# Mutating a minibinder against an Enterococcus DUF1659 protein

The target is a DUF1659 domain-containing protein from Enterococcus.

Target sequence: MIQKLGTKLQVQIEQAGEDKQKKVNFQNVIDNPPEADVVKLGEIMAELSQPGSSLDSVIMTVQSRITKEVE

Starting binder sequence: MSKKELLRKIKRRLKRKARKLKKSGMSKKDKVREADKEVERMVKEMKKKGFSLKDLDDPNSPASNLMVSFALLHMGKFDDLINQ

Computed backbone of the complex, before any changes:
């Protein structure tokens, strides 16, 4: 049996004037989010950042639990 | 109005918008366009109140959960948003 435990996102933002990327984590995202919607979330994050900041990428982590069925 | 109070107000507005879009006869494309306009306005309000990416450092914070809710509205997952 496969139980999806959740989907997490880590948004990588290039901040204007900063050497390091800002990493923003999201928990409890819906399962199987379409790529375009994940990108839109990242673009919203860039909008909250400093002017000139931009979305670099989003890392998606899907966690599942696999157990044998009990008869 | 406090930051916490603004987040609650925005969440209520977001759920209300989701209900309206769910019941509308609009195309999916038009619903996405309306959702994006609403989210853009809400993000501007948050910036004016002093929100930044630092408010999202805790992934379980109300601000972080609200960002997920913005994504739900954009995706047209209205029931998921309404039932939060």
């Amino acid at each position: 049996m496969i139980q999806k435990l959740g989907t997490k996102l880590q948004v990588q933002i290039e901040q204007a004037g900063e050497d390091k990327q800002k990493k923003v984590n999201f928990q409890n995202v819906i399962d199987n989010p379409p790529e375009a919607d994940v990108v839109k979330l990242g673009e919203i994050m860039a909008e909250l950042s400093q002017p000139g900041s931009s979305l670099d990428s989003v890392i998606m982590t899907v966690q599942s639990r696999i157990t044998k069925e009990v008869e | 109005m406090s930051k916490k109070e603004l987040l609650r107000k925005i969440k209520r507005r977001l759920k209300r918008k989701a209900r309206k879009l769910k019941k509308s006869g609009m195309s999916k494309k038009d619903k996405v366009r309306e959702a994006d306009k609403e989210v853009e306005r809400m993000v501007k309000e948050m910036k004016k109140k002093g929100f930044s990416l630092k408010d999202l450092d805790d992934p379980n914070s109300p601000a972080s959960n609200l960002m997920v809710s913005f994504a739900l509205l954009h995706m047209g997952k209205f029931d998921d948003l309404i039932n939060q």

All structures and binding outcomes described here are computed predictions, not measurements.

## 1. L to F at position 56

Changing L to F at position 56, in binder helix 3, raises predicted affinity sharply. L56 rests against target V24, whereas F56 also reaches target M45 and L48. The ring probably fills a hydrophobic space between strand and helix that leucine leaves open. Elsewhere, binder S64, M67 and M75 gain contacts with target F26, L41 and P34, respectively. This mutant becomes the parent sequence, on which further mutations are made.

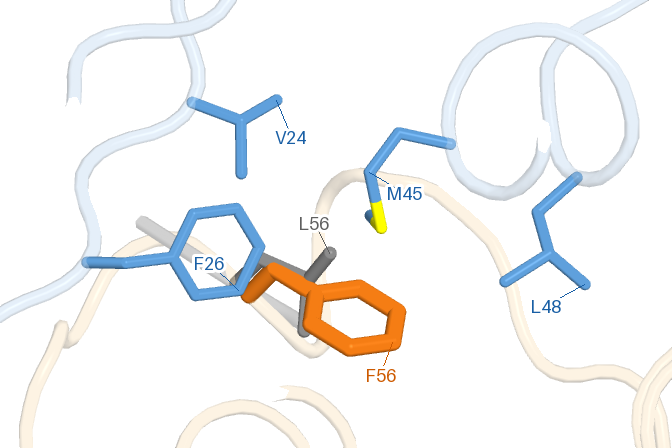
L to F at position 56, with the old side chain gray, the new one orange, and target V24, F26, M45 and L48 blue. Dashes in these pictures mark polar contacts in a single prediction; the discussion ignores those that don't recur across predictions.

## 2. L to G at position 72

L to G at position 72, in binder helix 4, is predicted to be neutral. Glycine gives up leucine's packing on target I30, which suggests that this contact is dispensable. Polar changes elsewhere may offset one another: binder K47 gains a salt bridge to target E47, for example, while binder D57 loses one to target K22. The parent sequence stays.

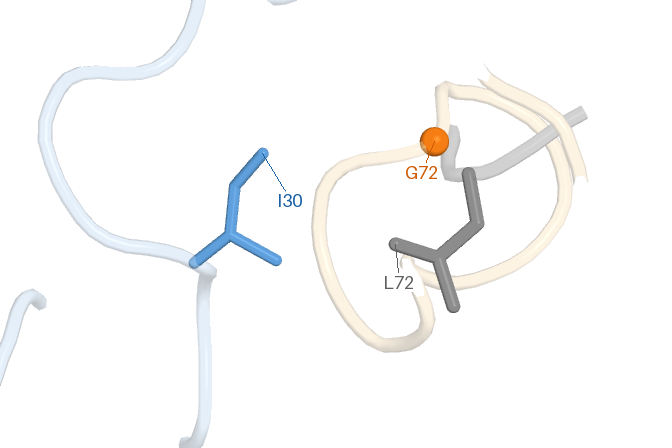
L to G at position 72, beside target I30.

## 3. N to E at position 60, H to K at position 74

This mutant combines N to E at position 60, in a binder loop, with H to K at position 74, in helix 4, and ranks worse. E60 settles against target Q27, which N60 only grazes. H74 hydrogen-bonds to target D37; lysine loses that bond and brings a positive charge near target K40. Repulsion is a plausible cost, but the mutations' effects cannot be separated. Neither is kept.

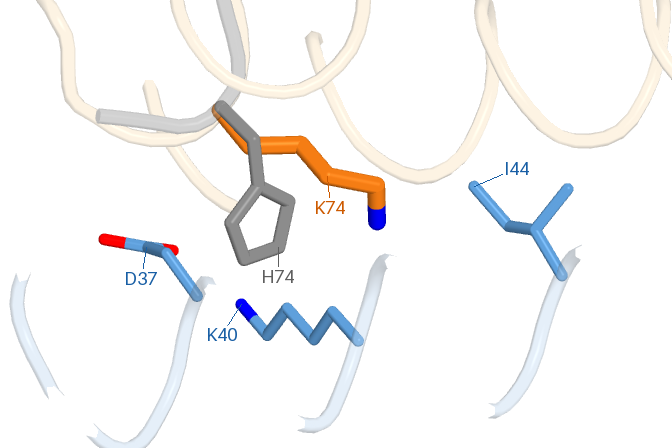
H to K at position 74, with target D37, K40 and I44.

## 4. F to T at position 51

With F to T at position 51, in a binder loop, predicted affinity falls steeply. F51 only brushes target L48, and the mutant cannot be placed reliably on the target, so contacts do not explain the loss. The ring may support the binder's own fold in a way that small, polar threonine cannot. F51 remains.

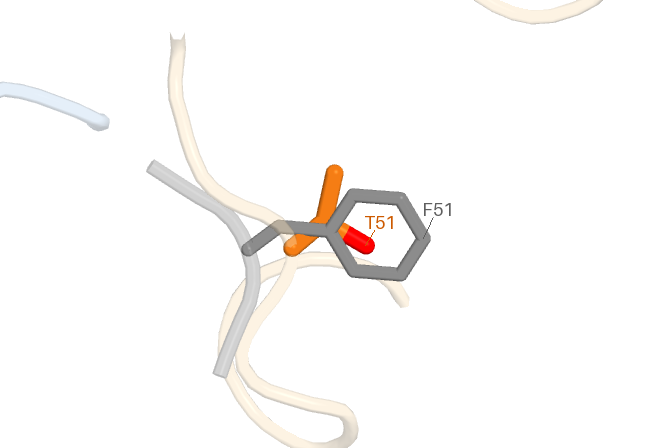
F to T at position 51, with no target residue near enough to draw.

## 5. L to F at position 53

The mutant with L to F at position 53, in binder helix 3, is predicted to bind far worse. L53 nestles among target I13, K22, V24, M45, L48 and S49. Phenylalanine keeps these neighbours except L48. A rigid, flat ring may fit poorly in a site that leucine already fills, and the mutation is dropped.

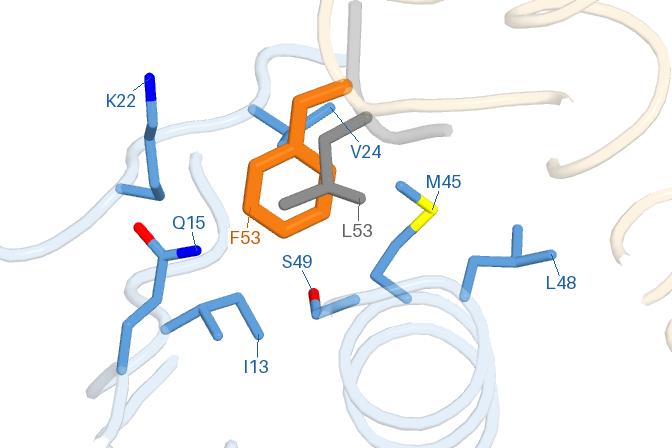
L to F at position 53, among target I13, K22, V24, M45, L48 and S49.

## 6. M to F at position 67

M to F at position 67, in binder helix 4, is predicted to be deleterious. M67 touches target F26, L41 and M45, and the ring adds I44 and L48. Touching more residues need not mean fitting better: the extra bulk may crowd a space to which flexible methionine can adapt. The parent sequence is unchanged.

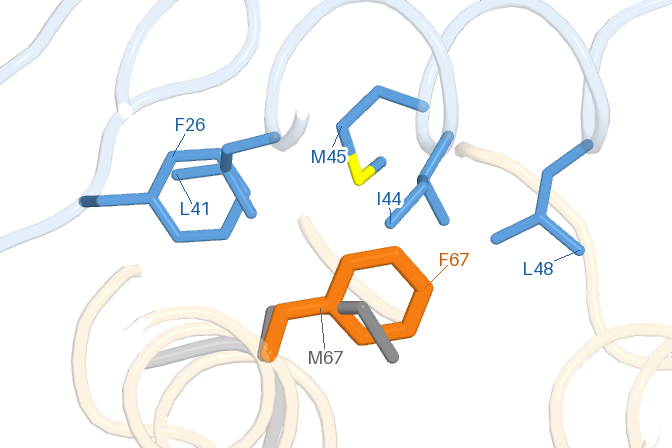
M to F at position 67, facing target F26, L41, I44, M45 and L48.

## 7. A to L at position 71

After A to L at position 71, also in binder helix 4, predicted affinity rises. In the parent sequence A71 has no consistent target contact, while leucine reaches target D37. Although aspartate carries a charge, a nonpolar side chain can lie against its carbon atoms, so the gain plausibly comes from filling a gap. L71 joins F56 in the parent sequence.

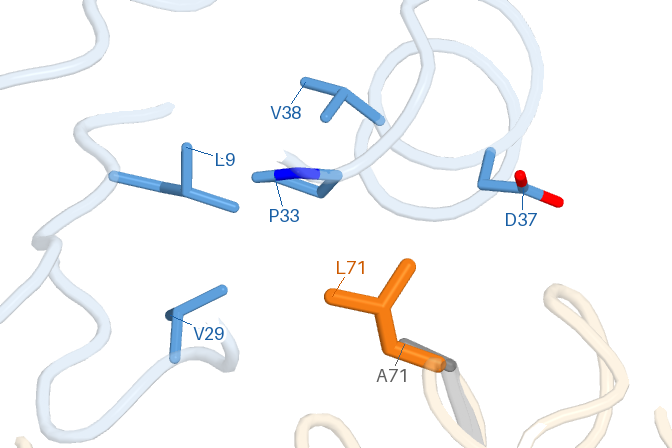
A to L at position 71, near target V29, P33, D37 and V38.

## 8. M to W at position 67

The binder carrying M to W at position 67 ranks worse than the new parent sequence. Like phenylalanine, tryptophan retains methionine's contacts with target F26, L41 and M45 and extends to I44 and L48. The repeated pattern suggests that this hydrophobic patch leaves too little room for an aromatic ring at this point on helix 4. The mutation is discarded.

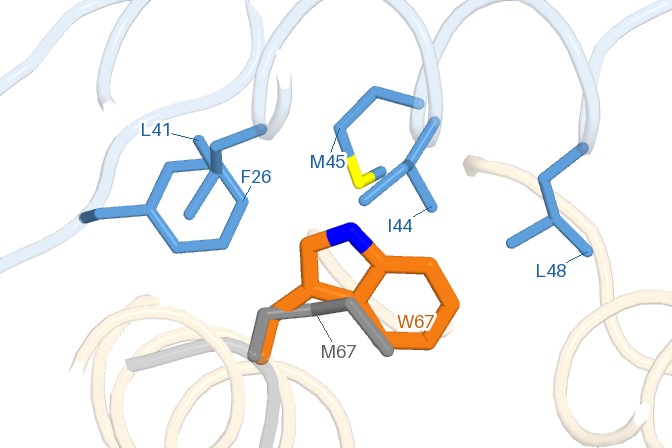
M to W at position 67, against target F26, L41, I44, M45 and L48.

## 9. M to E at position 75

M to E at position 75, late in binder helix 4, lowers predicted affinity. M75 lies across target I30, P33, P34 and D37. Glutamate still packs against I30 and P34, but loses P33 and puts its negative charge near D37. Repulsion and poorer nonpolar packing probably both contribute. Binder K47 also loses its hydrogen bond to the backbone of target E47. M75 is retained.

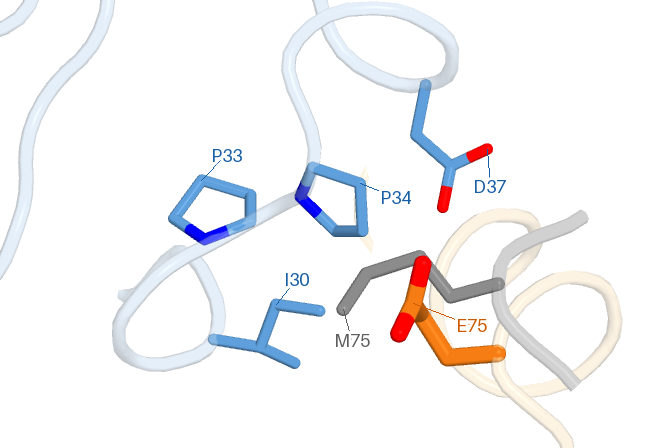
M to E at position 75, with target I30, P33, P34 and D37.

## 10. P to L at position 59, D to G at position 80

Pairing P to L at position 59, in a binder loop, with D to G at position 80, in helix 5, is predicted to be strongly deleterious. Leucine meets target N25 and Q27 as proline does, and glycine loses only a glancing contact with target I30. These contacts explain little. Removing a loop proline or adding a helical glycine could loosen the binder, but neither is tested alone. Both are dropped.

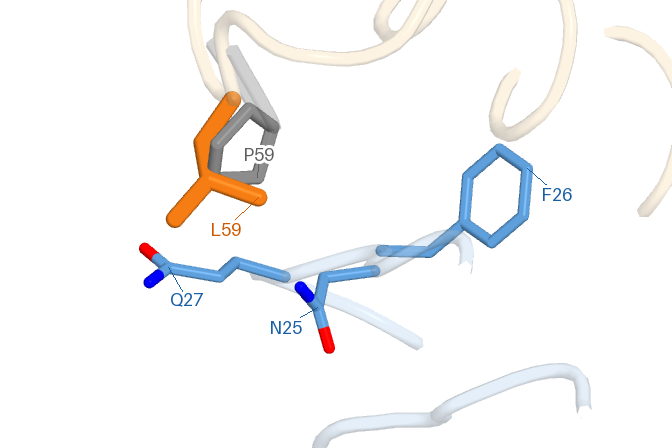
P to L at position 59, alongside target N25, F26 and Q27.

## 11. F to L at position 51, S to F at position 64

With F to L at position 51, in a binder loop, and S to F at position 64, in helix 4, the mutant ranks far worse. In the parent sequence, F51 skims target L48 and S64 sits against target F26. The mutant has no dependable modelled placement to compare. Lost support at 51 or crowding at 64 could be responsible, and neither mutation is carried forward.

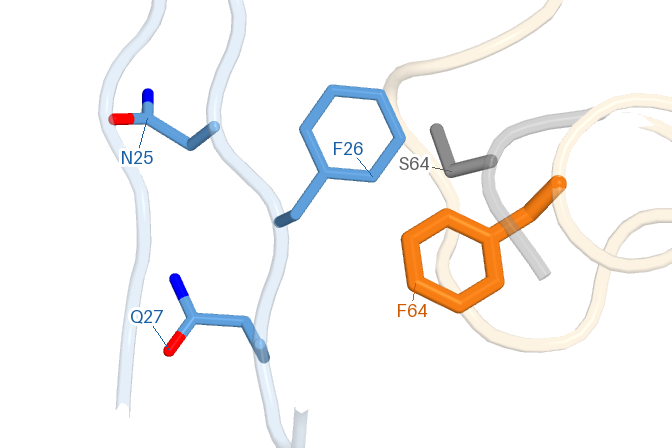
S to F at position 64, near target N25, F26 and Q27.

## 12. M to A at position 67, V to L at position 68

Together, M to A at position 67 and V to L at position 68, neighbours in binder helix 4, are predicted to be beneficial. A67 keeps target F26 but gives up L41 and M45; L68 also keeps F26 and gives up target V29. Lost contacts hardly explain a gain. Less bulk at 67 may let the helix settle, or leucine may cover F26 better. Both mutations enter the parent sequence, with their separate contributions unknown.

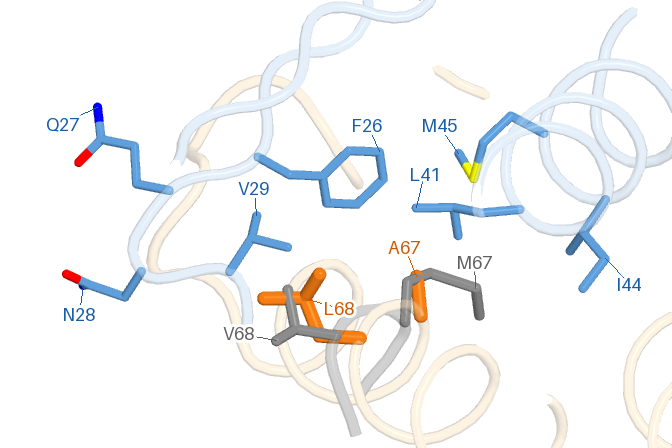
M to A at position 67 and V to L at position 68, with target F26, V29, L41, I44 and M45.

## 13. L to I at position 53

L to I at position 53, in binder helix 3, leaves predicted affinity about level. Isoleucine preserves the packing on target I13, K22, V24, M45 and S49, while a backbone-to-backbone hydrogen bond replaces the packing on L48. Since phenylalanine also loses that packing yet ranks far worse, size and shape seem to matter more than this particular contact. The parent sequence keeps L53.

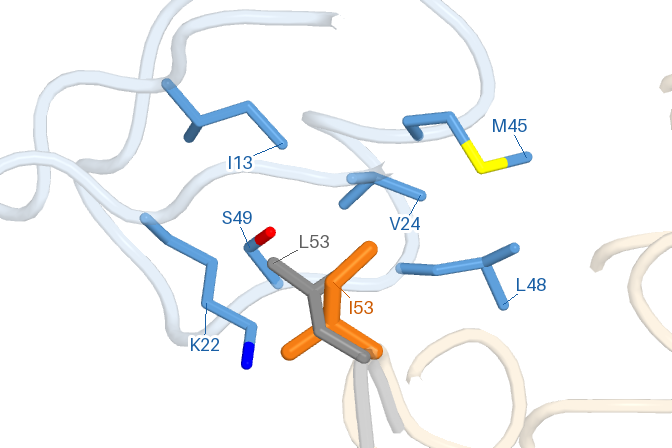
L to I at position 53, surrounded by target I13, K22, V24, M45, L48 and S49.

## 14. L to I at position 53, M to F at position 75

When L to I at position 53 is joined by M to F at position 75, the mutant is predicted to bind worse. Binder I53 again trades packing on target L48 for a backbone hydrogen bond, and now also loses S49. Binder F75 holds target I30, P33 and P34 but loses D37. Because I53 alone is predicted to be neutral, the cost likely comes from F75 or the combination; a ring may follow this surface less closely than methionine. Neither is adopted.

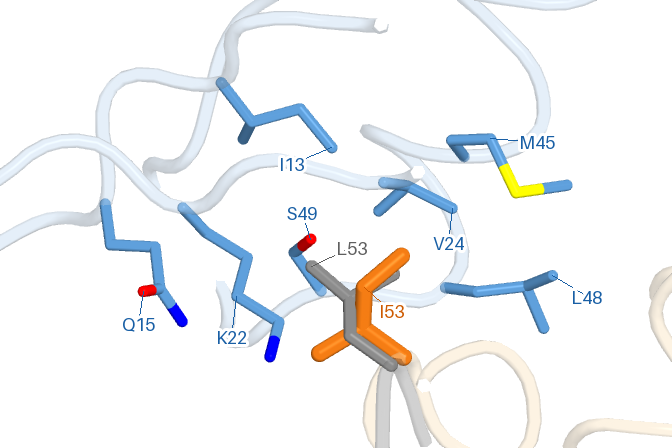
L to I at position 53, shown with target I13, K22, V24, M45, L48 and S49.

## 15. V to A at position 39

The mutant with V to A at position 39, in binder helix 2, ranks about the same as the parent sequence. Alanine still touches target I44, as valine does, and binder M42 now meets I44 too, perhaps compensating for the smaller side chain. V39 stays in place.

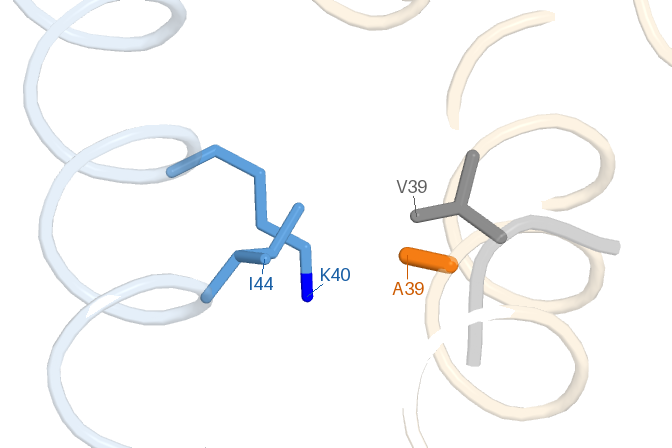
V to A at position 39, beside target K40 and I44.

## 16. A to L at position 67, L to N at position 71

With A to L at position 67 and L to N at position 71, both in binder helix 4, predicted affinity falls. L67 reaches beyond target F26 to L41, I44 and M45. N71 stays against target D37 and adds a hydrogen bond to its backbone, while binder H74 stops packing there. Renewed crowding at 67 or the cost of burying a polar amide could outweigh the added contacts. The parent sequence stands.

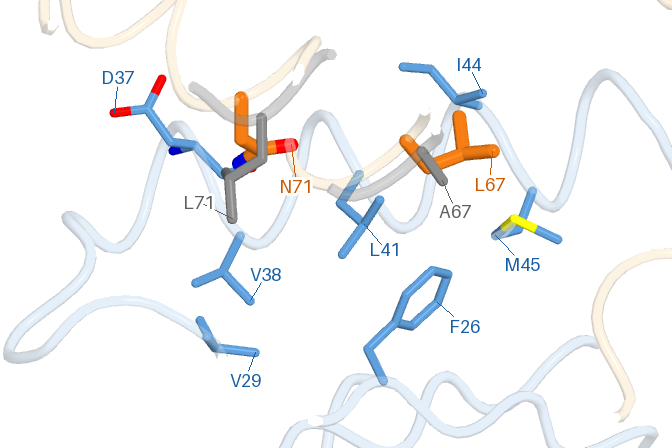
A to L at position 67 and L to N at position 71, with target F26, D37, L41, I44 and M45.

## 17. F to L at position 56, H to K at position 74

Combining F to L at position 56 with H to K at position 74 gives a mutant predicted to bind far worse. In the parent sequence, F56 covers target M45 and L48, and H74 hydrogen-bonds to target D37. The mutant's position on the target is too uncertain to read new contacts. Undoing the large predicted gain of mutant 1 probably contributes, though lysine's share is unknown. Both mutations are rejected.

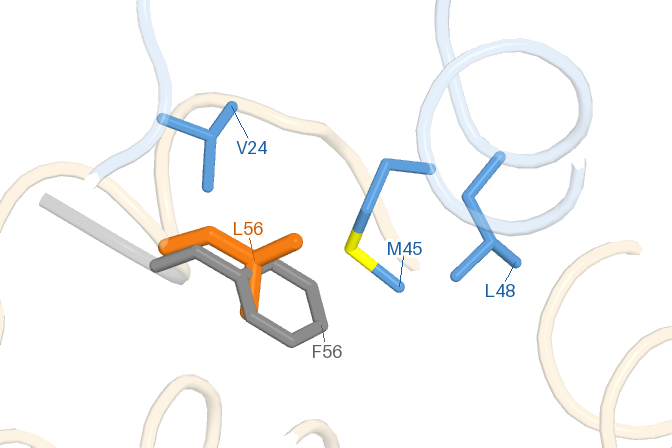
F to L at position 56, with target V24, M45 and L48.

## The best-ranked design

Mutant 12 ranks best overall, far above the start, and its interface is predicted with confidence. It carries L to F at position 56, M to A at position 67, V to L at position 68 and A to L at position 71.

Final binder sequence: MSKKELLRKIKRRLKRKARKLKKSGMSKKDKVREADKEVERMVKEMKKKGFSLKDFDDPNSPASNLALSFLLLHMGKFDDLINQ

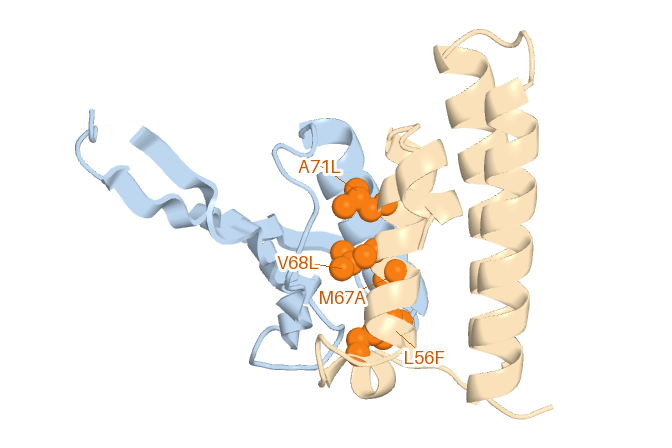
The whole final complex, with the target pale blue, the binder pale orange and side chains that differ from the start as orange spheres.

## What this target wants from a binder

The predictions favor hydrophobic side chains sized to their sites. On binder helix 3, that means leucine or isoleucine at 53, between the target's strands and helix, and phenylalanine at 56, over target M45 and L48. On helix 4, they favor alanine at 67 paired with leucine at 68 against target F26, leucine at 71 against target D37, and flexible methionine at 75 across target I30, P33 and P34.

Polar contacts accompany this packing in the final model: binder H74 hydrogen-bonds to target D37, and binder D36 and K47 form salt bridges with target K40 and E47, although none of these positions is mutated alone. Binder positions 39 and 72 tolerate smaller residues, whereas F51 appears worth keeping despite its scant target contact.

The predictions argue against aromatic rings at binder positions 53 and 67 and a negative charge at 75. With less certainty, because the mutations come in pairs, they also disfavor lysine at 74, phenylalanine at 64 or 75, leucine at 67 with asparagine at 71, and leucine at 59 with glycine at 80. Throughout, matching shape and charge appears to serve predicted affinity better than simply touching more of the target.